User: The target is L-rhamnose mutarotase from Actinomycetes.

Target sequence: MTMFRPVVLVSVLREGQEAAYEVAHQRIPEDLYQSLTRVGVRDWAIWRDGRTLLHLVDVDDYDAVGQGLADDPVNDRWQAQMAAFVDHFEDVTDIPALAAPTLVWSMRQQAANNADER

Starting binder: MKEELKWIKETIKFEKKLIKEVRKLAKEIGNEEKIAKINEYSAQLKSLEEKSKKIKNITEALTVALLLLVALHKAEKLGKDAFEEKIRRNN

Structure prediction before any mutation:
């Protein structure tokens, strides 16, 4: 059985930043999107339940993503913006059971929305 | 939505087998914390299985699929940690 197996990351939002985080992710900057595809990301989906964020990253080599973005000024600006919203990252085994996560944003969703604007 | 539901059904089946294997390993090494965690994960999977029977639309299917991916990652990590502990004890 071949199963879809993304990289799974967990981050936790600062208290009170849930709505602002979702507004910031209605659409990410196009140059950031291009940086992600350049380093091998096929899709990135972010789900939220309360302050917990789950990131599903469809990529062959996640370490290469970090290395490829390390000196990218587009990513630097984005991470500086995210610092206002995100408190920390966490091991998936340390989070409580999620009750009702909802999709915040994904690369696939943004691409589909761009195509529909015609 | 047929493909998502098929994937969900197959993944639940796989995770049940994985949980049984991890529980057996945790008991073999006598690690009470890991035994408690795998029992917790088993209860969570049973709840997800019940939710999967009530899926009405693609959004619900994708949500259940997300939760199954999280459950899989948890069980696999616990299994890896338990196996590494067993190897340390045998060396």
């Amino acid at each position: 059985m071949t199963m879809f197996r993304p990289v799974v990351l967990v981050s936790v939002l600062r208290e009170g930043q849930e709505a602002a985080y979702e507004v910031a992710h209605q659409r990410i900057p196009e140059d950031l999107y291009q940086s992600l595809t350049r380093v091998g990301v096929r899709d990135w989906a972010i789900w939220r339940d309360g302050r917990t964020l789950l990131h599903l990253v469809d990529v062959d080599d996640y370490d290469a993503v970090g290395q490829g973005l390390a000196d990218d000024p587009v990513n630097d600006r984005w991470q500086a913006q995210m610092a206002a919203f995100v408190d920390h990252f966490e091991d998936v085994t340390d989070i409580p059971a999620l009750a009702a996560p909802t999709l915040v944003w994904s690369m696939r969703q943004q691409a589909a929305n761009n195509a529909d604007e015609r | 939505m047929k493909e998502e539901l098929k994937w969900i059904k197959e993944t639940i089946k796989f995770e049940k087998k994985l949980i049984k294997e991890v529980r057996k390993l945790a008991k073999e090494i006598g690690n009470e914390e890991k035994i408690a965690k795998i029992n917790e994960y088993s209860a969570q999977l049973k709840s997800l299985e019940e939710k999967s029977k009530k899926i009405k639309n693609i959004t619900e299917a994708l949500t259940v699929a997300l939760l199954l991916l999280v459950a899989l990652h948890k069980a696999e990590k616990l299994g890896k940690d338990a196996f590494e502990e067993k190897i340390r004890r045998n060396n």

Model: All structures and effects on binding discussed here are computed predictions, not measurements.

User: What does A26I do to the binder?

Model: A26, in helix 1, has no lasting contact with the target. The variant ranks about level with the start, which remains the working design. Isoleucine makes no steady contact either, although binder W7 settles against target M3.

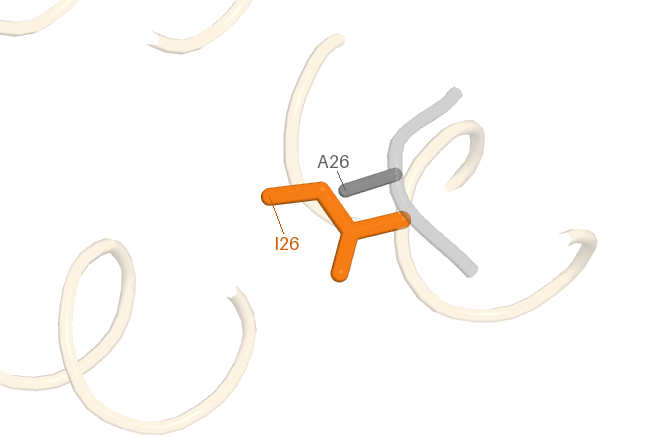
Binder mutation A26I, old side chain gray and new one orange, with no target residue (blue in the close-ups) near enough to draw. Here and below, any dashes link polar atoms that lie close in one sampled model; some don't hold up in repeat predictions, and the text doesn't count them.

User: What about T11M+L66E?

Model: Binder T11, in helix 1, grazes target M3, while L66, in helix 3, rests against target W47, L54, L56 and P101. Predicted binding is far weaker, and the binder has no reliable placement. Putting a charge on that hydrophobic patch is a likely cause, but the two mutations cannot be separated here.

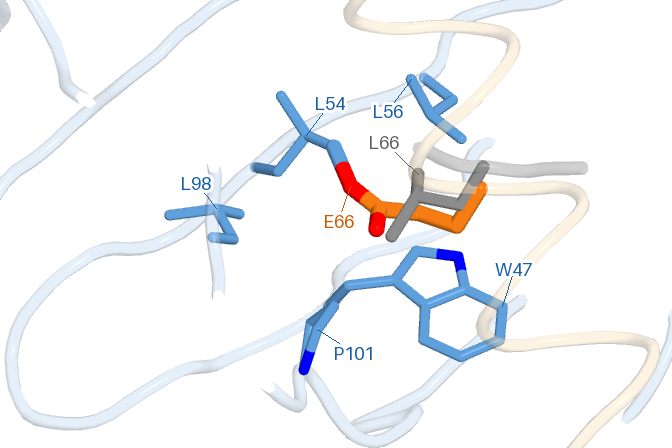
Binder L66E with target W47, L54, L56, L98 and P101.

User: And W7Y?

Model: Binder W7, in helix 1, lightly brushes target M3 and F4. The swap is predicted to be harmless, but brings no gain and is not kept. Tyrosine lies against both residues and hydrogen bonds to the F4 backbone, so either aromatic ring seems to serve.

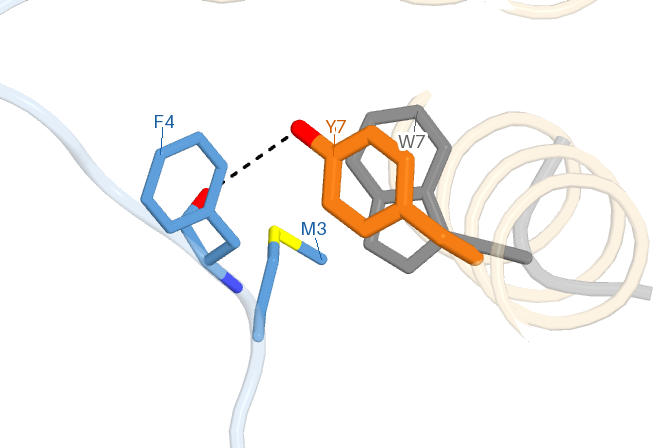
Binder W7Y beside target M3 and F4.

User: How does L66D+K74F fare?

Model: Binder L66 covers the patch around target W47, and K74, further along helix 3, touches target V92 and T93. This variant ranks far lower, with no trustworthy bound arrangement. Aspartate is probably costly to strip of water among nonpolar side chains, though losing the lysine may also matter.

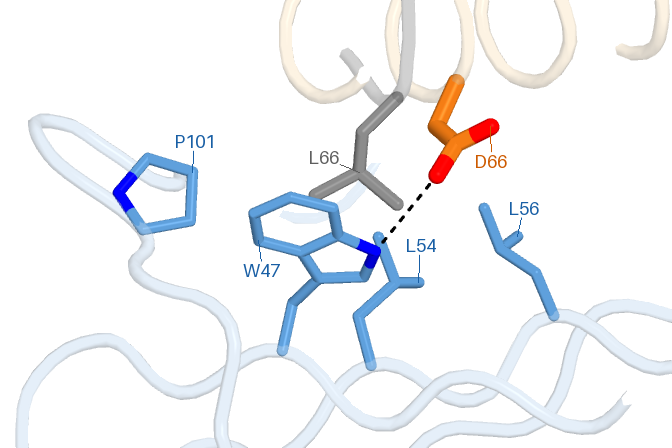
Binder L66D with target W47, L54, L56 and P101.

User: What happens with E3M?

Model: Binder E3, near the start of helix 1, makes no steady target contact. The mutation is computed to be favorable, and it enters the working design. The methionine has no steady partner on the target either, so the contacts do not explain the gain.

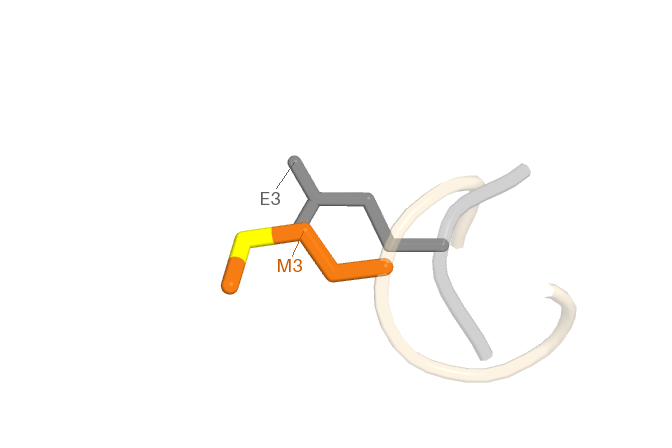
Binder E3M, with no target residue close enough to show.

User: What does W7A do on that background?

Model: In the working design, binder W7 leans on target M3 and F4. Replacing it is expected to reduce affinity. Alanine holds neither residue, although binder K51 gains a hydrogen bond to the target A99 backbone and binder L67 meets target P101. Since tyrosine is tolerated, position 7 probably needs a large side chain to reach the target's N-terminal loop.

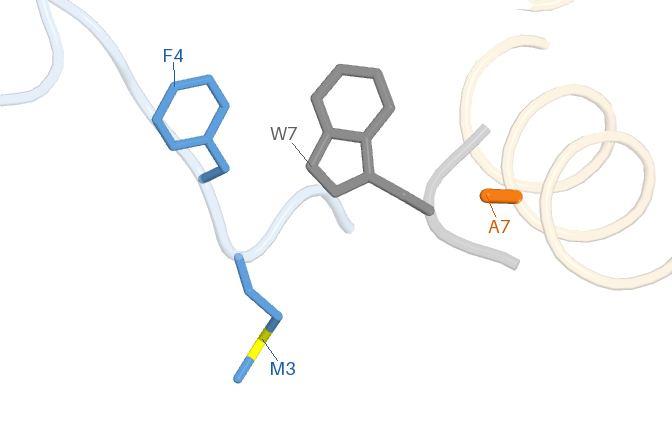
Binder W7A beside target M3 and F4.

User: How about L66Y+H73W?

Model: Binder L66 sits on the W47 patch, and H73, also in helix 3, contacts target V8 and V92. The pair is predicted to be very harmful. Tyrosine keeps leucine's partners and hydrogen bonds to the backbone of target P96 and L98, while tryptophan meets target D94.

The binder shifts, gaining links to target L103, R108 and Q109, but its T63, L67 and V70 lose target P101, L98 and L54, respectively. The larger rings may unseat helix 3, though neither can be blamed alone.

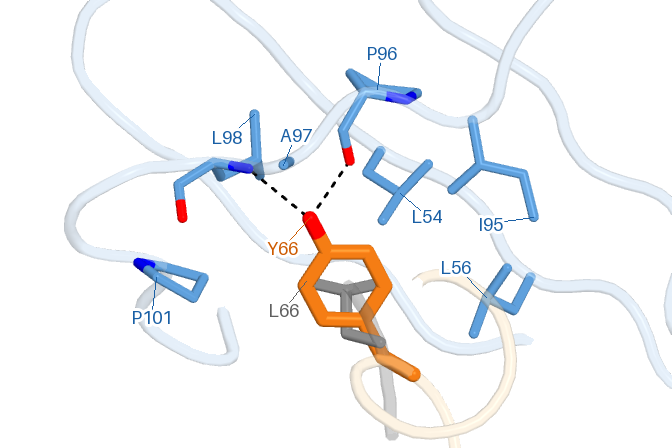
Binder L66Y among target L54, L56, P96, L98 and P101.

User: What about E76H?

Model: Binder E76, in helix 3, forms a salt bridge with target R5. With histidine there, predicted binding is much weaker. The new residue has no steady target contact, and a fresh salt bridge from binder K77 to target D91 does not compensate. The charge pairing with R5 appears important, and a mostly neutral histidine cannot supply it.

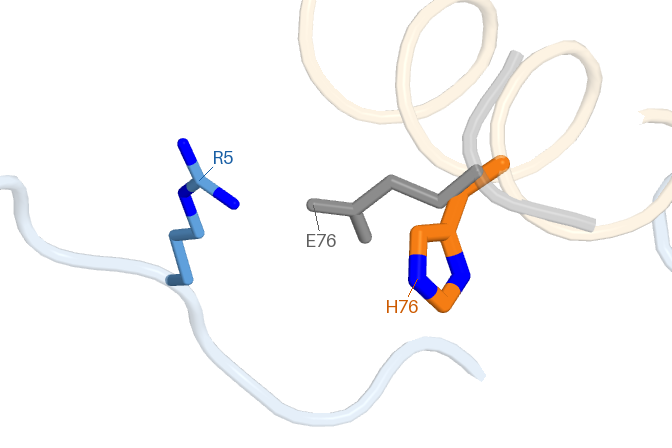
Binder E76H beside target R5.

User: And T11I+K74T?

Model: Binder T11 rests on target M3, and binder K74 on target T93. The variant ranks far below the working design and cannot be placed with confidence. Threonine may be too short to stand in for lysine, or isoleucine may fit poorly at position 11. Neither is tested alone.

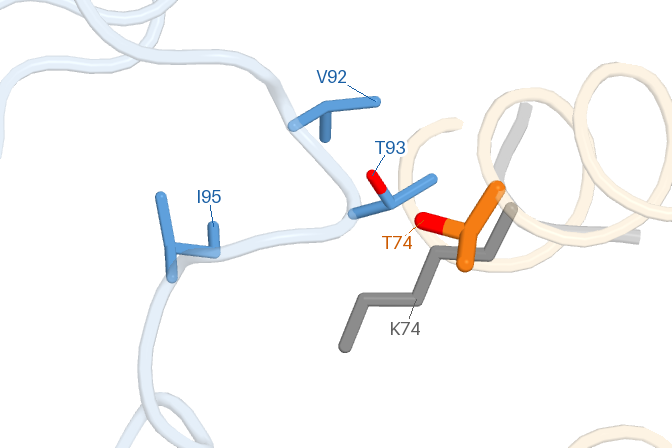
Binder K74T near target V92, T93 and I95, with the variant overlaid on the earlier design's pose.

User: What comes of L62Y+L66D?

Model: Both helix 3 leucines touch target W47, and L66 also covers target L54, L56 and P101. Changing them is computed to be highly unfavorable. Tyrosine finds no steady partner, while aspartate hydrogen bonds to W47 and stays against only W47 and L56. Binder T63, L67 and K74 lose contacts, as binder K37, Y41 and Q44 gain others along the target's T93 to A97 stretch. These additions apparently cannot replace the hydrophobic fit.

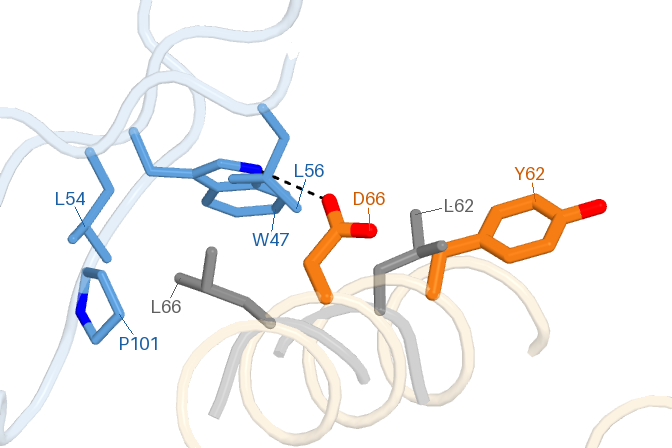
Binder L62Y+L66D with target W47, L54, L56 and P101.

User: How does E4Q+A71L fare?

Model: Neither binder E4, in helix 1, nor A71, in helix 3, has a steady target contact. Predicted binding is stronger, and both mutations join E3M in the working design. The new side chains also lack steady contacts. Elsewhere, binder K74 gains a hydrogen bond to the target I95 backbone, while binder F14 leaves target M3 and binder V70 leaves target L54. An indirect adjustment of the helices is plausible, but neither mutation can claim the credit.

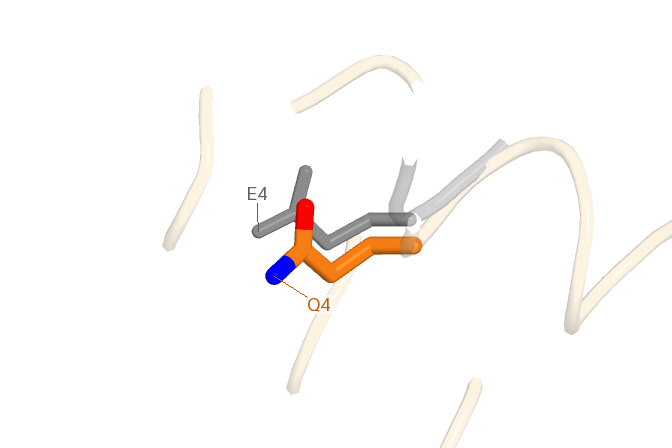
Binder E4Q, with no target residue near enough to draw.

User: What does K6A do?

Model: Binder K6, in helix 1, does not consistently touch the target. The ranking is essentially unchanged, so the working design stands. Binder F14 regains target M3, but alanine itself has no steady partner, suggesting that this side chain contributes little to the interface.

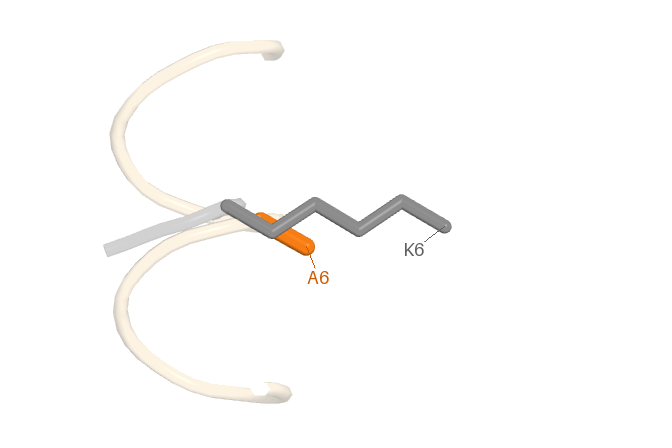
Binder K6A, with no target residue within drawing range.

User: What about L66Y by itself?

Model: Binder L66 still lies against target W47, L54, L56 and P101. Tyrosine is expected to reduce affinity sharply, and no dependable bound position emerges. This isolates position 66, and suggests that the patch suits a compact aliphatic side chain better than a long ring with a polar tip.

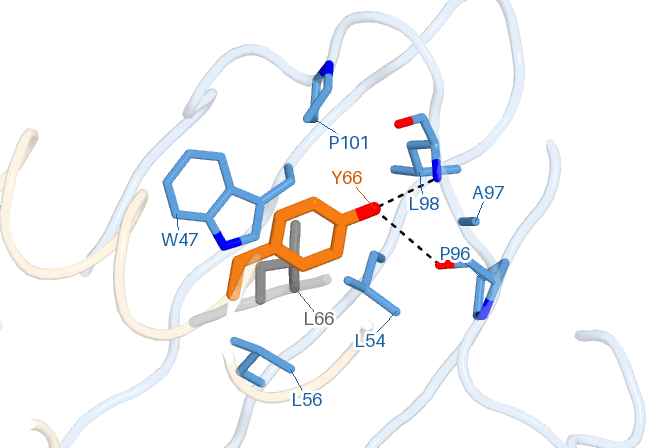
Binder L66Y with target W47, L54, L56 and nearby loop residues, including P101.

User: And V70I?

Model: Binder V70, in helix 3, touches target V92. The change is computed to be neutral and is not carried forward. Isoleucine reaches target L54 and L98 as well as V92, but binder L67 loses L98 and binder F14 loses target M1. The gains and losses may cancel.

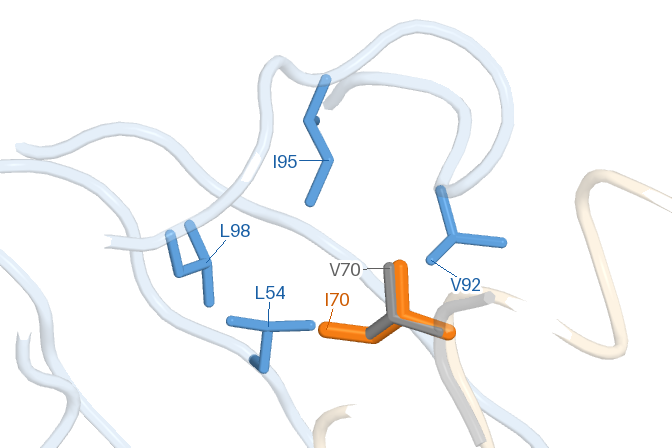
Binder V70I among target L54, V92, I95 and L98.

User: What happens with L66R?

Model: This replaces the binder leucine on the target's W47 patch, and the variant ranks far lower. The binder docks differently, with arginine lying against target I95 and A97 and hydrogen bonding to the I95 backbone. The nonpolar patch seems no more hospitable to a positive charge than to a negative one.

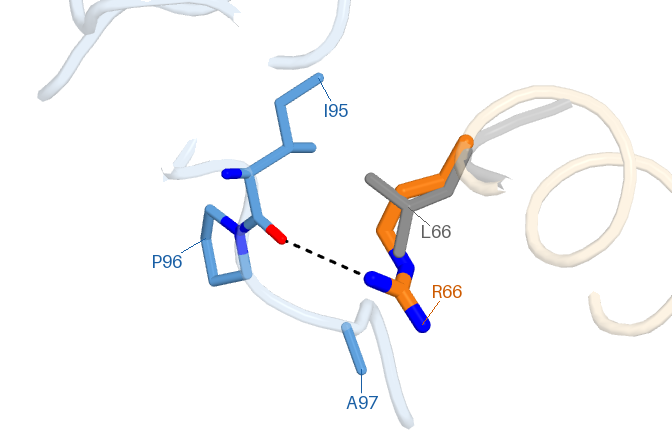
Binder L66R near target I95, P96 and A97, with the old binder overlaid on the new pose.

User: How about V70M?

Model: Binder V70 again starts against target V92. With methionine, predicted binding is weaker. It touches target L54, V92, I95 and L98, and binder F14 picks up target M3, but binder K74 loses target T93. As isoleucine is tolerated, the longer, more flexible chain may disturb its neighbors even while it reaches more of the target.

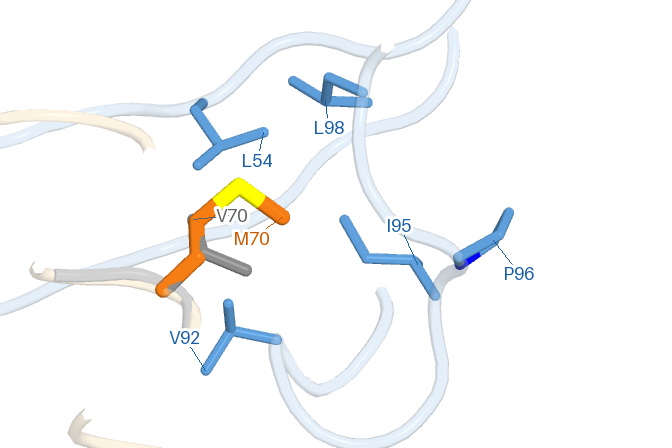
Binder V70M among target L54, V92, I95, P96 and L98.

User: What does T59N do?

Model: Binder T59, early in helix 3, has no steady target contact. The mutation is expected to enhance affinity and becomes part of the working design. Asparagine only skims target L103 and Q109, but the binder shifts, so that its M3, Q4 and W7 meet target T2, F4 and P6, respectively.

In exchange, binder W7 loses its hydrogen bond to the target F4 backbone, binder F14 leaves target M1, and binder L66 leaves target P101. The benefit may come more from this reseating than from asparagine's own contacts.

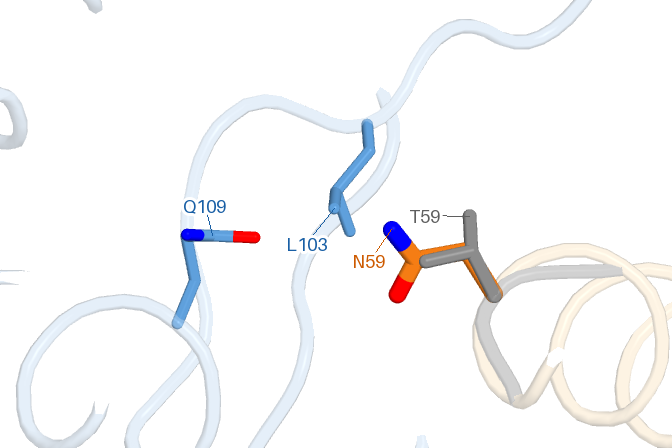
Binder T59N near target L103 and Q109, with the old binder overlaid on the new pose.

User: And M3L+L62N?

Model: Binder M3 now touches target T2 and M3, while binder L62 nestles against target F4, W47 and L56. The combination is predicted to be strongly harmful. Leucine at position 3 has no steady contact, and asparagine keeps only W47.

The binder shifts, and its Q4, W7 and I58 lose target F4, P6 and R108, respectively, although contacts with target L98, P101 and the F4 backbone return. Reduced hydrophobic coverage is a likely cause, with each mutation's share unknown.

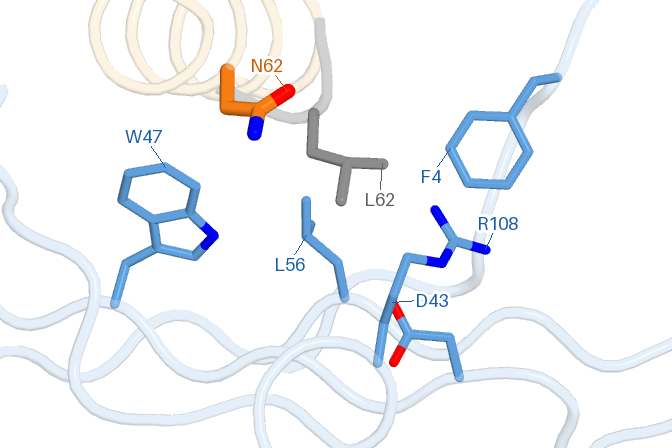
Binder L62N with target F4, D43, W47, L56 and R108.

User: Which design is best overall, and what does this target want from a binder?

Model: The best carries E3M+E4Q+T59N+A71L. It ranks far higher than the start, and its interface is predicted with confidence.

Final binder: MKMQLKWIKETIKFEKKLIKEVRKLAKEIGNEEKIAKINEYSAQLKSLEEKSKKIKNINEALTVALLLLVLLHKAEKLGKDAFEEKIRRNN

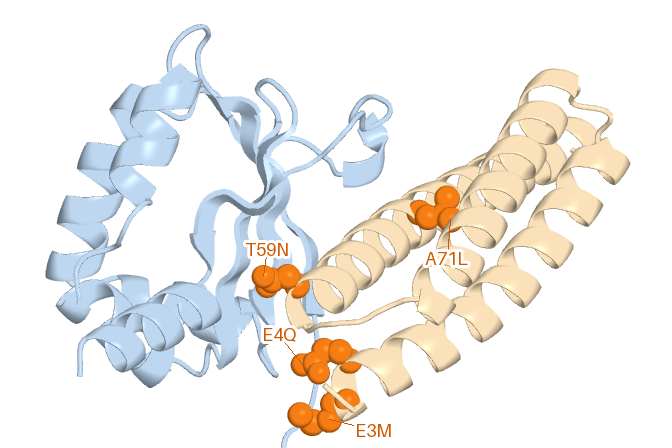
The final complex, with the target pale blue, the binder pale orange and side chains that differ from the start as orange spheres.

The predictions favor a hydrophobic face on binder helix 3. Leucine at 66, against target W47, L54 and L56, has the clearest support, and leucine at 62 also looks preferred, though it changes only in paired mutations. Binder L69 covers target P6 to V8, and position 70 suits valine or isoleucine. Binder H73, K74 and K77 line target V92 and T93. Glutamate is favored over histidine at 76, although its salt bridge with target R5 is not among the final contacts.

On helix 1, the predictions favor an aromatic residue at 7, near target F4. They also favor M3, N59 and Q4 together with L71, all at binder positions that start without steady target contacts.

They disfavor charge or tyrosine at 66, alanine at 7 and methionine at 70. Extra contacts or hydrogen bonds alone are no assurance of stronger predicted binding.